Biochemist: The target is a GPW/gp25 family protein from Hyphomicrobiales. Its site is a strand edge beside a helix.

Target sequence: MQIAFPYTFDANRSTALAIGPAHVRQMLEQLLFTMPGERVNRPDFGCGIQRMVFAPQSTEVMATLQALVESEIHRWMGDVISLRKLEVFSEDATLRVLLEYQLPRDNTVRAERFERTV

Starting binder: MSEEEFLRRFREMLRENFREGEGAVYISLRALSRRELMRAVRLIDLVYRRAKRENPGKPVRLTLVSTPGGYEASVRVPYKPGELLEELLRELEQ

Predicted structure:
Amino acid sequence: MQIAFPYTFDANRSTALAIGPAHVRQMLEQLLFTMPGERVNRPDFGCGIQRMVFAPQSTEVMATLQALVESEIHRWMGDVISLRKLEVFSEDATLRVLLEYQLPRDNTVRAERFERTV
Amino acid sequence: MSEEEFLRRFREMLRENFREGEGAVYISLRALSRRELMRAVRLIDLVYRRAKRENPGKPVRLTLVSTPGGYEASVRVPYKPGELLEELLRELEQ
């Protein structure tokens, strides 16, 4: 059936069947900030979004990053959330990602914000 | 969509979405597909890179938005009202 989801490897104690908003945030954070190749068992997992803070950013690089984030969310979390909006923001040495999503278990829409500064 | 048609739409979008205020210029372009987004992004990148080069130390803001209804790319650059608009329109009309 399914993907051994990275969130289940956190120190948090939640069972795999009890996925709530706090767990979704942790899953998103791991997906966004894990470098590809960092996980031995899943070398293709992770967007490594923090890479964009250290290099000169361009609009094309940010658009490619946005496409990667969308694809990785669909691949690794498509059974957990339905993505409604993805916003990538860059100013000075700050990168910010805003996601709006809906959990399949209820009708609520949630938003999560992640930020990295050099 | 052809490049000529895209540039025409880009010029129209620029006039409709070009805003000036408080020492900054805002440009926002909408796209219905990722292909259109990447074309818009390349044009916005020219503005972004020019602004970074000409205004070192001043903030330049990029924002990319994706929804099921489409995409949006926007940039806020630290130019005075009028300094950039006439140059952009002239370049696009050539």

Structural biologist: All structures and effects here are computed predictions about the interface, not measurements. The binder's third strand pairs with the target's strand through backbone hydrogen bonds at target Leu86, Val88 and Ser90. The binder's second helix lies against the target helix carrying Thr59 to Glu70. This design is our initial reference, and all mutations are in the binder.

Biochemist: In what direction, if any, would p.Met38Leu/p.Arg61Lys move predicted binding?

Structural biologist: Sharply downward, by prediction. In the reference, helix residue Met38 touches target Ala63, while strand residue Arg61 lies against target Phe89 and forms a salt bridge with Glu91. Both substitutions look conservative, yet the mutant has no reliable placement on the target. The old contacts don't explain so large an effect.

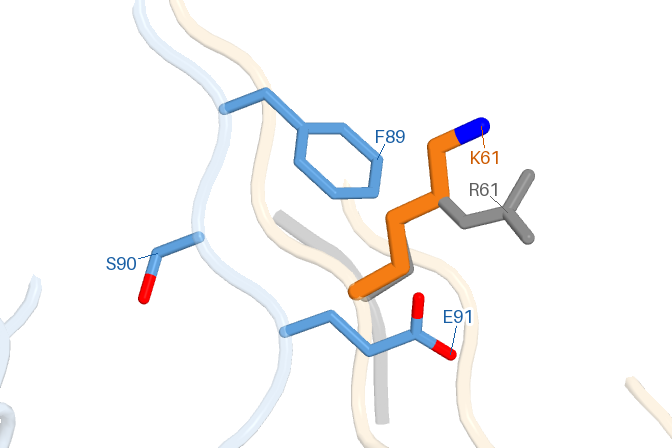
Close-up of p.Arg61Lys near target Phe89, Ser90 and Glu91, with the old side chain gray, the new one orange and target residues blue. Each close-up shows one of several predicted models, with close polar atoms joined by dashes; only those that persist from model to model count as bonds in the text.

Biochemist: Is p.Arg61Phe/p.Leu64Phe predicted to bind more tightly or more loosely than the reference?

Structural biologist: Much more loosely, in the model. Phe61 still meets target Phe89 and Glu91 but cannot form the salt bridge. Strand residue Leu64 sat against target Met62 and Ala63; Phe64 also reaches Thr59, but loses the backbone hydrogen bond to Gln66. Binder Asp45 lets go of the target's Thr59 backbone. New bonds from binder Lys52 to target Asp92 and binder Val65 to target Gln66 don't compensate, perhaps because the larger ring at 64 disturbs the fit.

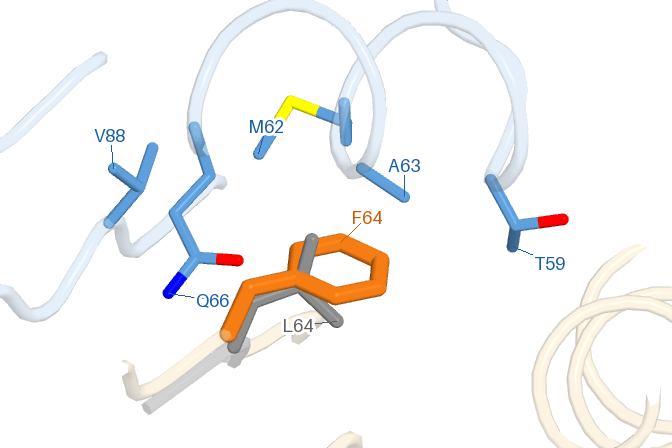
Close-up of p.Leu64Phe with target Thr59, Met62, Ala63, Gln66 and Val88.

Biochemist: p.Val41Thr/p.Arg61Ser: keep or toss?

Structural biologist: Predicted binding is about the same, so the reference stays. On the helix, Thr41 retains valine's contacts with target Thr59 and Glu60 but loses Ala63. Ser61 still touches target Phe89 and Glu91, without the salt bridge. That bridge therefore seems dispensable, although a new contact between binder Ile44 and target Thr59 may offset its loss.

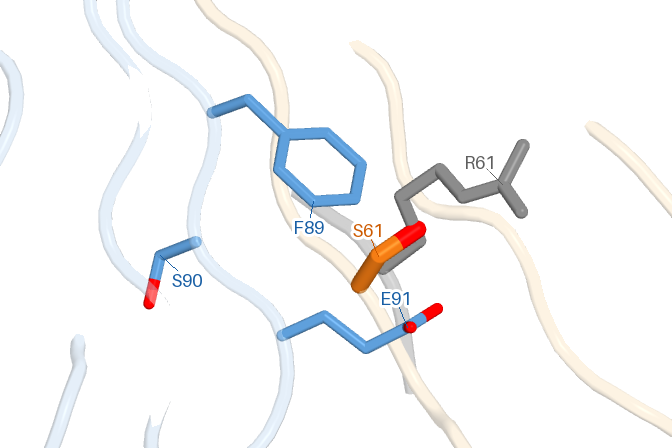
Close-up of p.Arg61Ser with target Phe89, Ser90 and Glu91.

Biochemist: Would p.Met38Gly/p.Val65Ala be predicted to bind less well than the reference?

Structural biologist: Yes, far weaker binding is predicted. Met38 touched target Ala63, and strand residue Val65 lay across target Lys85 and Glu87; now the complex cannot be modelled with confidence. Glycine tends to destabilize helices, and alanine favors strands less than valine does, so either could be responsible.

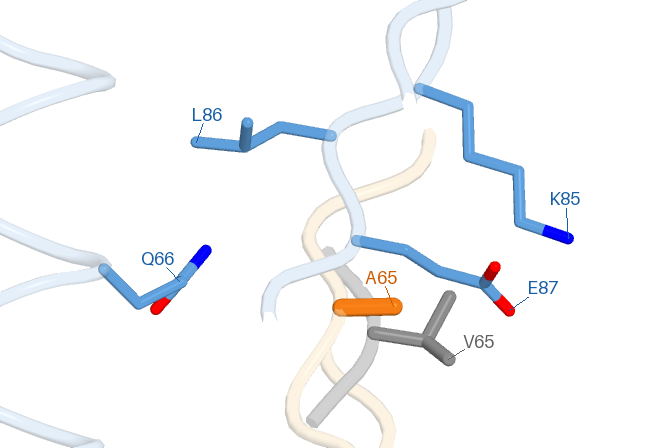
Close-up of p.Val65Ala with target Gln66, Lys85, Leu86 and Glu87.

Biochemist: Would p.Asp45Ile/p.Tyr48Met tighten or loosen the modelled grip?

Structural biologist: Loosen it greatly, the prediction says, leaving no convincing arrangement. Both sit on the binder's helix. Asp45 hydrogen-bonded to the backbone and side chain of target Thr59, while Tyr48 only grazed target Gln57 to Thr59. A carboxylate suits the exposed backbone amides at the start of a helix, and isoleucine cannot accept those bonds, which is a plausible cause.

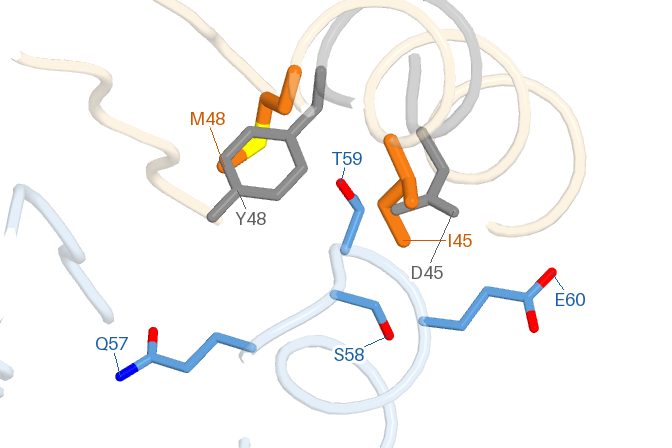
The p.Asp45Ile/p.Tyr48Met mutant laid onto the reference pose, with target Gln57, Ser58, Thr59 and Glu60.

Biochemist: Say what p.Leu62Ala/p.Pro68Phe does to the interaction.

Structural biologist: It is predicted to loosen it severely. Strand residue Leu62 paired with target Ser90 and rested its side chain on target Thr59 and Met62; loop residue Pro68 touched target Arg84. The mutant finds no dependable position. Alanine may leave a hydrophobic gap, and replacing proline may also alter the loop.

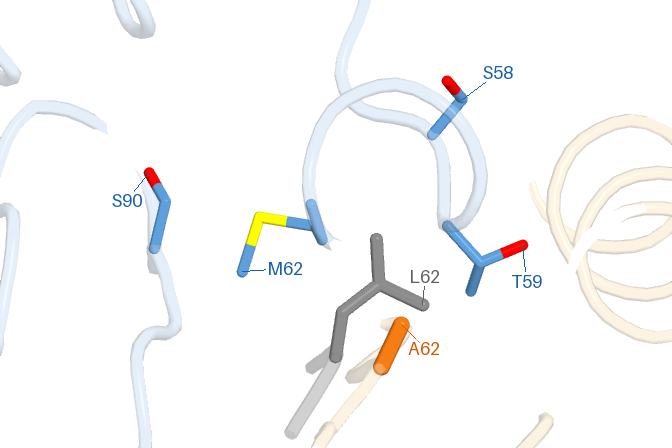
Close-up of p.Leu62Ala with target Ser58, Thr59, Met62 and Ser90.

Biochemist: Which way, if any, would p.Leu37Asn/p.Tyr71Arg move predicted binding?

Structural biologist: Far downward, as computed, with the binder's placement uncertain. Leu37 on the helix only brushed target Gln66, and Tyr71 on the fourth strand brushed target Gln66 and Glu70. Such slight contacts explain little. These large residues may instead support the binder's own fold.

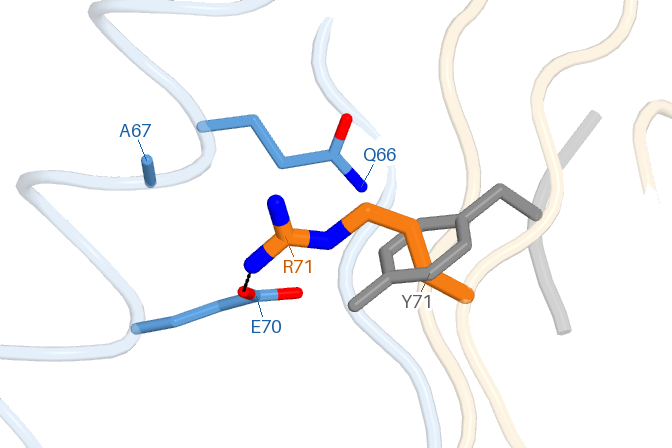
Close-up of p.Tyr71Arg with target Gln66, Ala67 and Glu70.

Biochemist: Is the modelled binding of p.Pro59Glu/p.Leu62Ala tighter or looser than the reference's?

Structural biologist: Much looser by prediction, without a trustworthy complex. Binder loop residue Pro59 touched target Glu91, so glutamate there could bring like charges together. Ala62 again removes most of the side chain that met target Thr59 and Met62. Its recurrence is suggestive, but it is not tested alone.

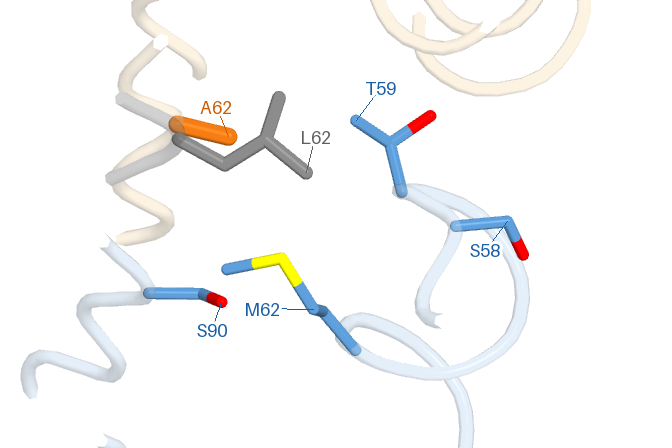
Close-up of p.Leu62Ala with target Ser58, Thr59, Met62 and Ser90.

Biochemist: Keep or toss p.Val65Ile/p.Ser66Glu?

Structural biologist: Toss; predicted binding worsens drastically, and no clear docking emerges. Val65 lay against target Lys85 and Glu87. Its strand neighbor Ser66 paired with target Leu86 and hydrogen-bonded to target Glu70. Isoleucine is a modest enlargement, whereas glutamate puts a negative charge where a donor faced Glu70, making it the likelier culprit.

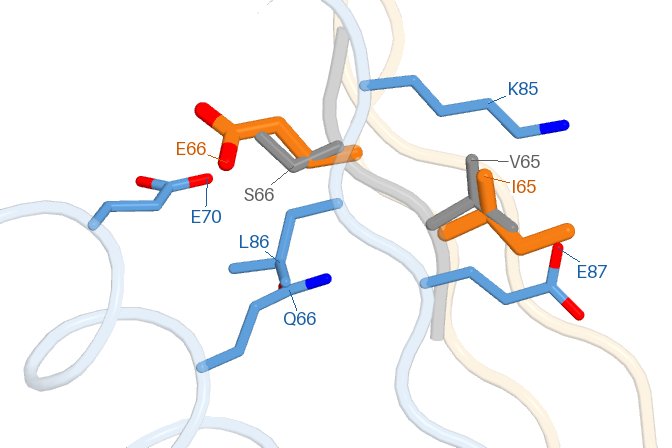
The p.Val65Ile/p.Ser66Glu mutant laid onto the reference pose, with target Gln66, Glu70, Lys85, Leu86 and Glu87.

Biochemist: Is p.Asp45His/p.Ser66Asp predicted to bind less well?

Structural biologist: Yes, far weaker binding is expected, and the binding geometry is unresolved. His45 removes the carboxylate that bonded to target Thr59, and Asp66 replaces the hydroxyl that bonded to target Glu70 with another acid. Both fit the earlier suspicions, though their effects cannot be separated.

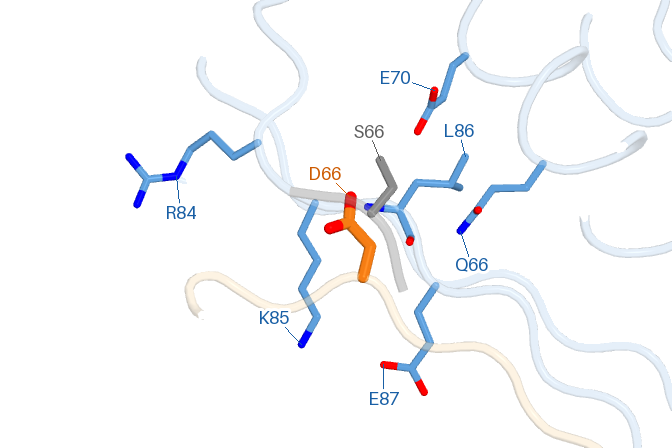
Close-up of p.Ser66Asp laid onto the reference pose, with target Gln66, Glu70, Lys85 and Leu86.

Biochemist: Would p.Ile44Val/p.Pro59Ser tighten or loosen the predicted grip?

Structural biologist: Loosen it, according to the model. Helix residue Val44 now rests against target Thr59, which isoleucine only skimmed. Ser59 keeps proline's contact with target Glu91 and adds a hydrogen bond to target Asp92. Those gains don't explain the decline; losing proline's rigidity might.

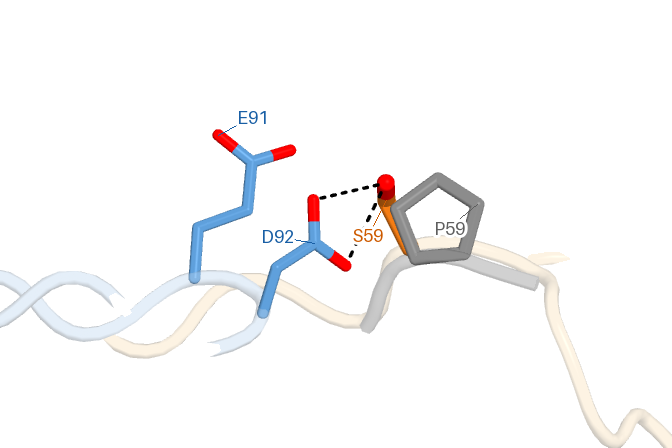
Close-up of p.Pro59Ser with target Glu91 and Asp92.

Biochemist: What does p.Leu37Phe/p.Leu62Val do to the interaction?

Structural biologist: It tightens the predicted interaction, and this mutant becomes the reference. Phe37 lightly touches target Ala63 as well as Gln66. Val62 keeps the pairing with target Ser90 and the contact with Met62, but gives up Thr59, which binder Ile44 and Leu64 now meet. Binder Met38 leaves target Ala63, and Asp45 loses its bond to the target's Thr59 side chain while keeping the backbone one. Valine favors strands and phenylalanine may fill out the binder's core, but neither can be credited alone.

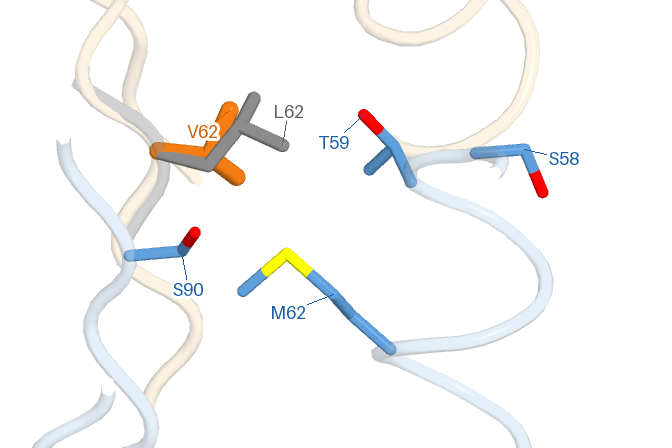
Close-up of p.Leu62Val with target Ser58, Thr59, Met62 and Ser90.

Biochemist: In what direction would p.Val60Arg/p.Val65Thr move computed binding?

Structural biologist: Downward, in the prediction. Loop residue Arg60, like valine before it, only skims target Ser90 to Asp92, forming no salt bridge despite the nearby acids. Thr65 retains target Lys85 but loses Glu87. Valine's nonpolar surface may better suit the carbon stems of those long side chains.

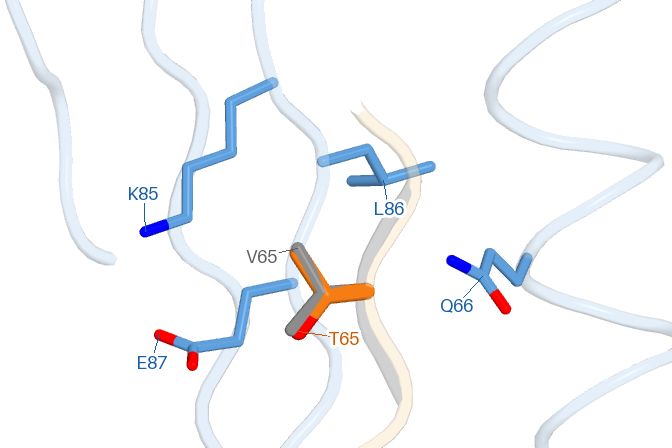
Close-up of p.Val65Thr with target Gln66, Lys85, Leu86 and Glu87.

Biochemist: Is p.Ile44Asn/p.Val60His expected to bind more tightly or more loosely?

Structural biologist: Neither; modelled binding is comparable, and the reference stands. Asn44 still touches target Thr59, and His60 remains peripheral. Binder Asp45 gains a hydrogen bond to target Ser58, and binder Tyr48 meets target Gln57. Close contact with target Thr59 passes from binder Asp45 and Leu64 to Val62. These exchanges apparently balance.

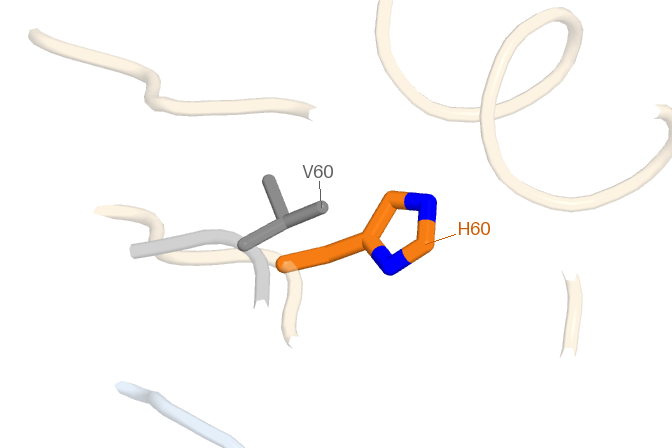
Close-up of p.Val60His, with no target residue near enough to be drawn.

Biochemist: p.Val62Ala/p.Leu64Trp: keep or toss?

Structural biologist: Toss; computed binding is far worse, with no credible bound structure. Val62 met target Met62, and Leu64 nestled against target Thr59, Met62 and Ala63. Shrinking one and enlarging the other evidently isn't an even trade. Tryptophan may crowd the site, as phenylalanine may have, while alanine may underfill it.

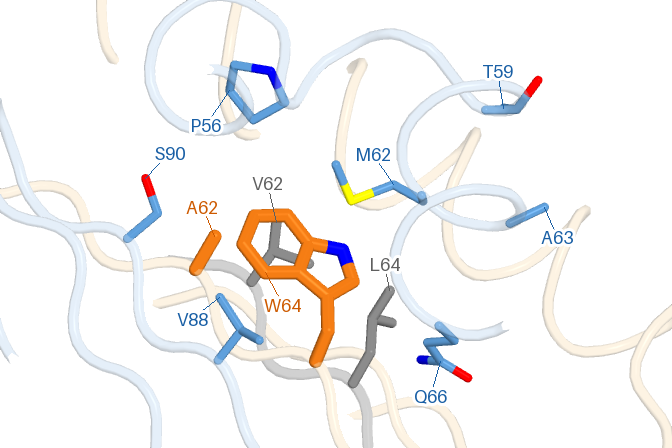
Close-up of p.Val62Ala/p.Leu64Trp with target Thr59, Met62, Ala63, Gln66, Val88 and Ser90.

Biochemist: Would weaker binding be expected from p.Phe37Val/p.Tyr71Ile?

Structural biologist: Yes, much weaker binding is predicted, and the model cannot settle on a complex. Phe37 only grazed target Ala63 and Gln66, and Tyr71 had no consistent target contact. As with the earlier mutant at these positions, I infer that support within the binder is lost.

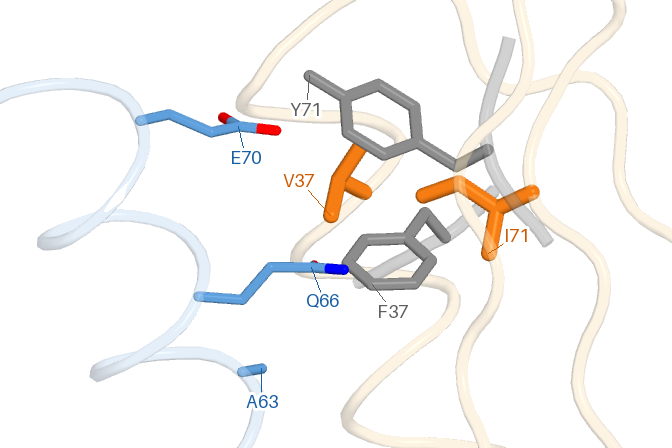
The p.Phe37Val/p.Tyr71Ile mutant laid onto the reference pose, with target Ala63, Gln66 and Glu70.

Biochemist: Would p.Gly57Asp/p.Thr63Lys tighten or loosen the modelled grip?

Structural biologist: Tighten it, by prediction, so this becomes the reference. Loop position 57 makes no lasting target contact as either glycine or aspartate. On the strand, Lys63 lies against target Glu87, as threonine did. Its positive charge could complement that acid, but no salt bridge appears, so the contacts leave the gain unexplained.

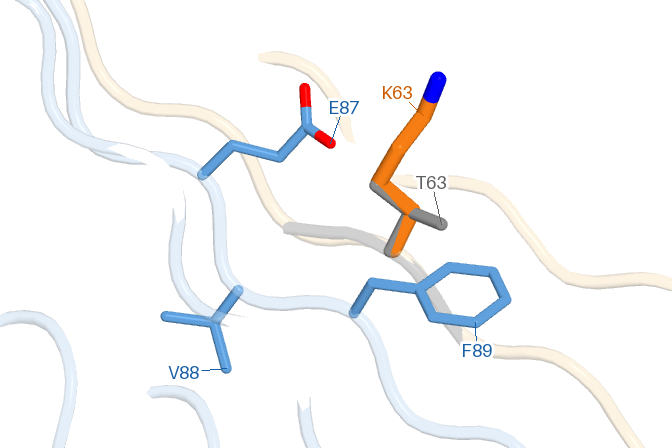
Close-up of p.Thr63Lys with target Glu87, Val88 and Phe89.

Biochemist: Which design comes out best overall?

Structural biologist: The one carrying p.Leu37Phe/p.Gly57Asp/p.Leu62Val/p.Thr63Lys. Its interface is confidently modelled, and its predicted binding is far better than the starting binder's.

Final sequence: MSEEEFLRRFREMLRENFREGEGAVYISLRALSRREFMRAVRLIDLVYRRAKRENPDKPVRVKLVSTPGGYEASVRVPYKPGELLEELLRELEQ

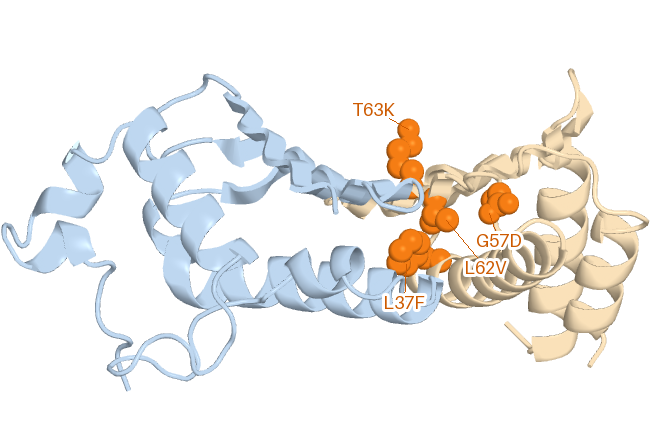
The whole final complex, with the target pale blue, the binder pale orange and side chains that differ from the start as orange spheres.

Biochemist: What does this target want from a binder?

Structural biologist: The predictions favor a paired strand with a helix alongside, though mutations made in pairs leave each preference an inference. Binder positions 62, 64 and 66 pair with target Ser90, Val88 and Leu86. Medium aliphatic side chains, Val62 and Leu64, suit the patch around target Met62, and a small donor, Ser66, suits target Glu70. On the strand's other face, binder Val65 covers target Lys85 and Glu87, with binder Lys63 also beside Glu87.

On the helix, Val41 and Ile44 meet target Thr59, and Asp45 accepts a bond from its backbone despite the nearby target Glu60. Binder Lys52 and Arg61 form salt bridges with target Asp92 and Glu91, though the latter seems optional.

The predictions favor keeping the binder's Phe37, Tyr71 and Pro59, possibly for its own shape. They disfavor alanine at 62, aromatic rings at 64, acids at 66 and loss of the carboxylate at 45.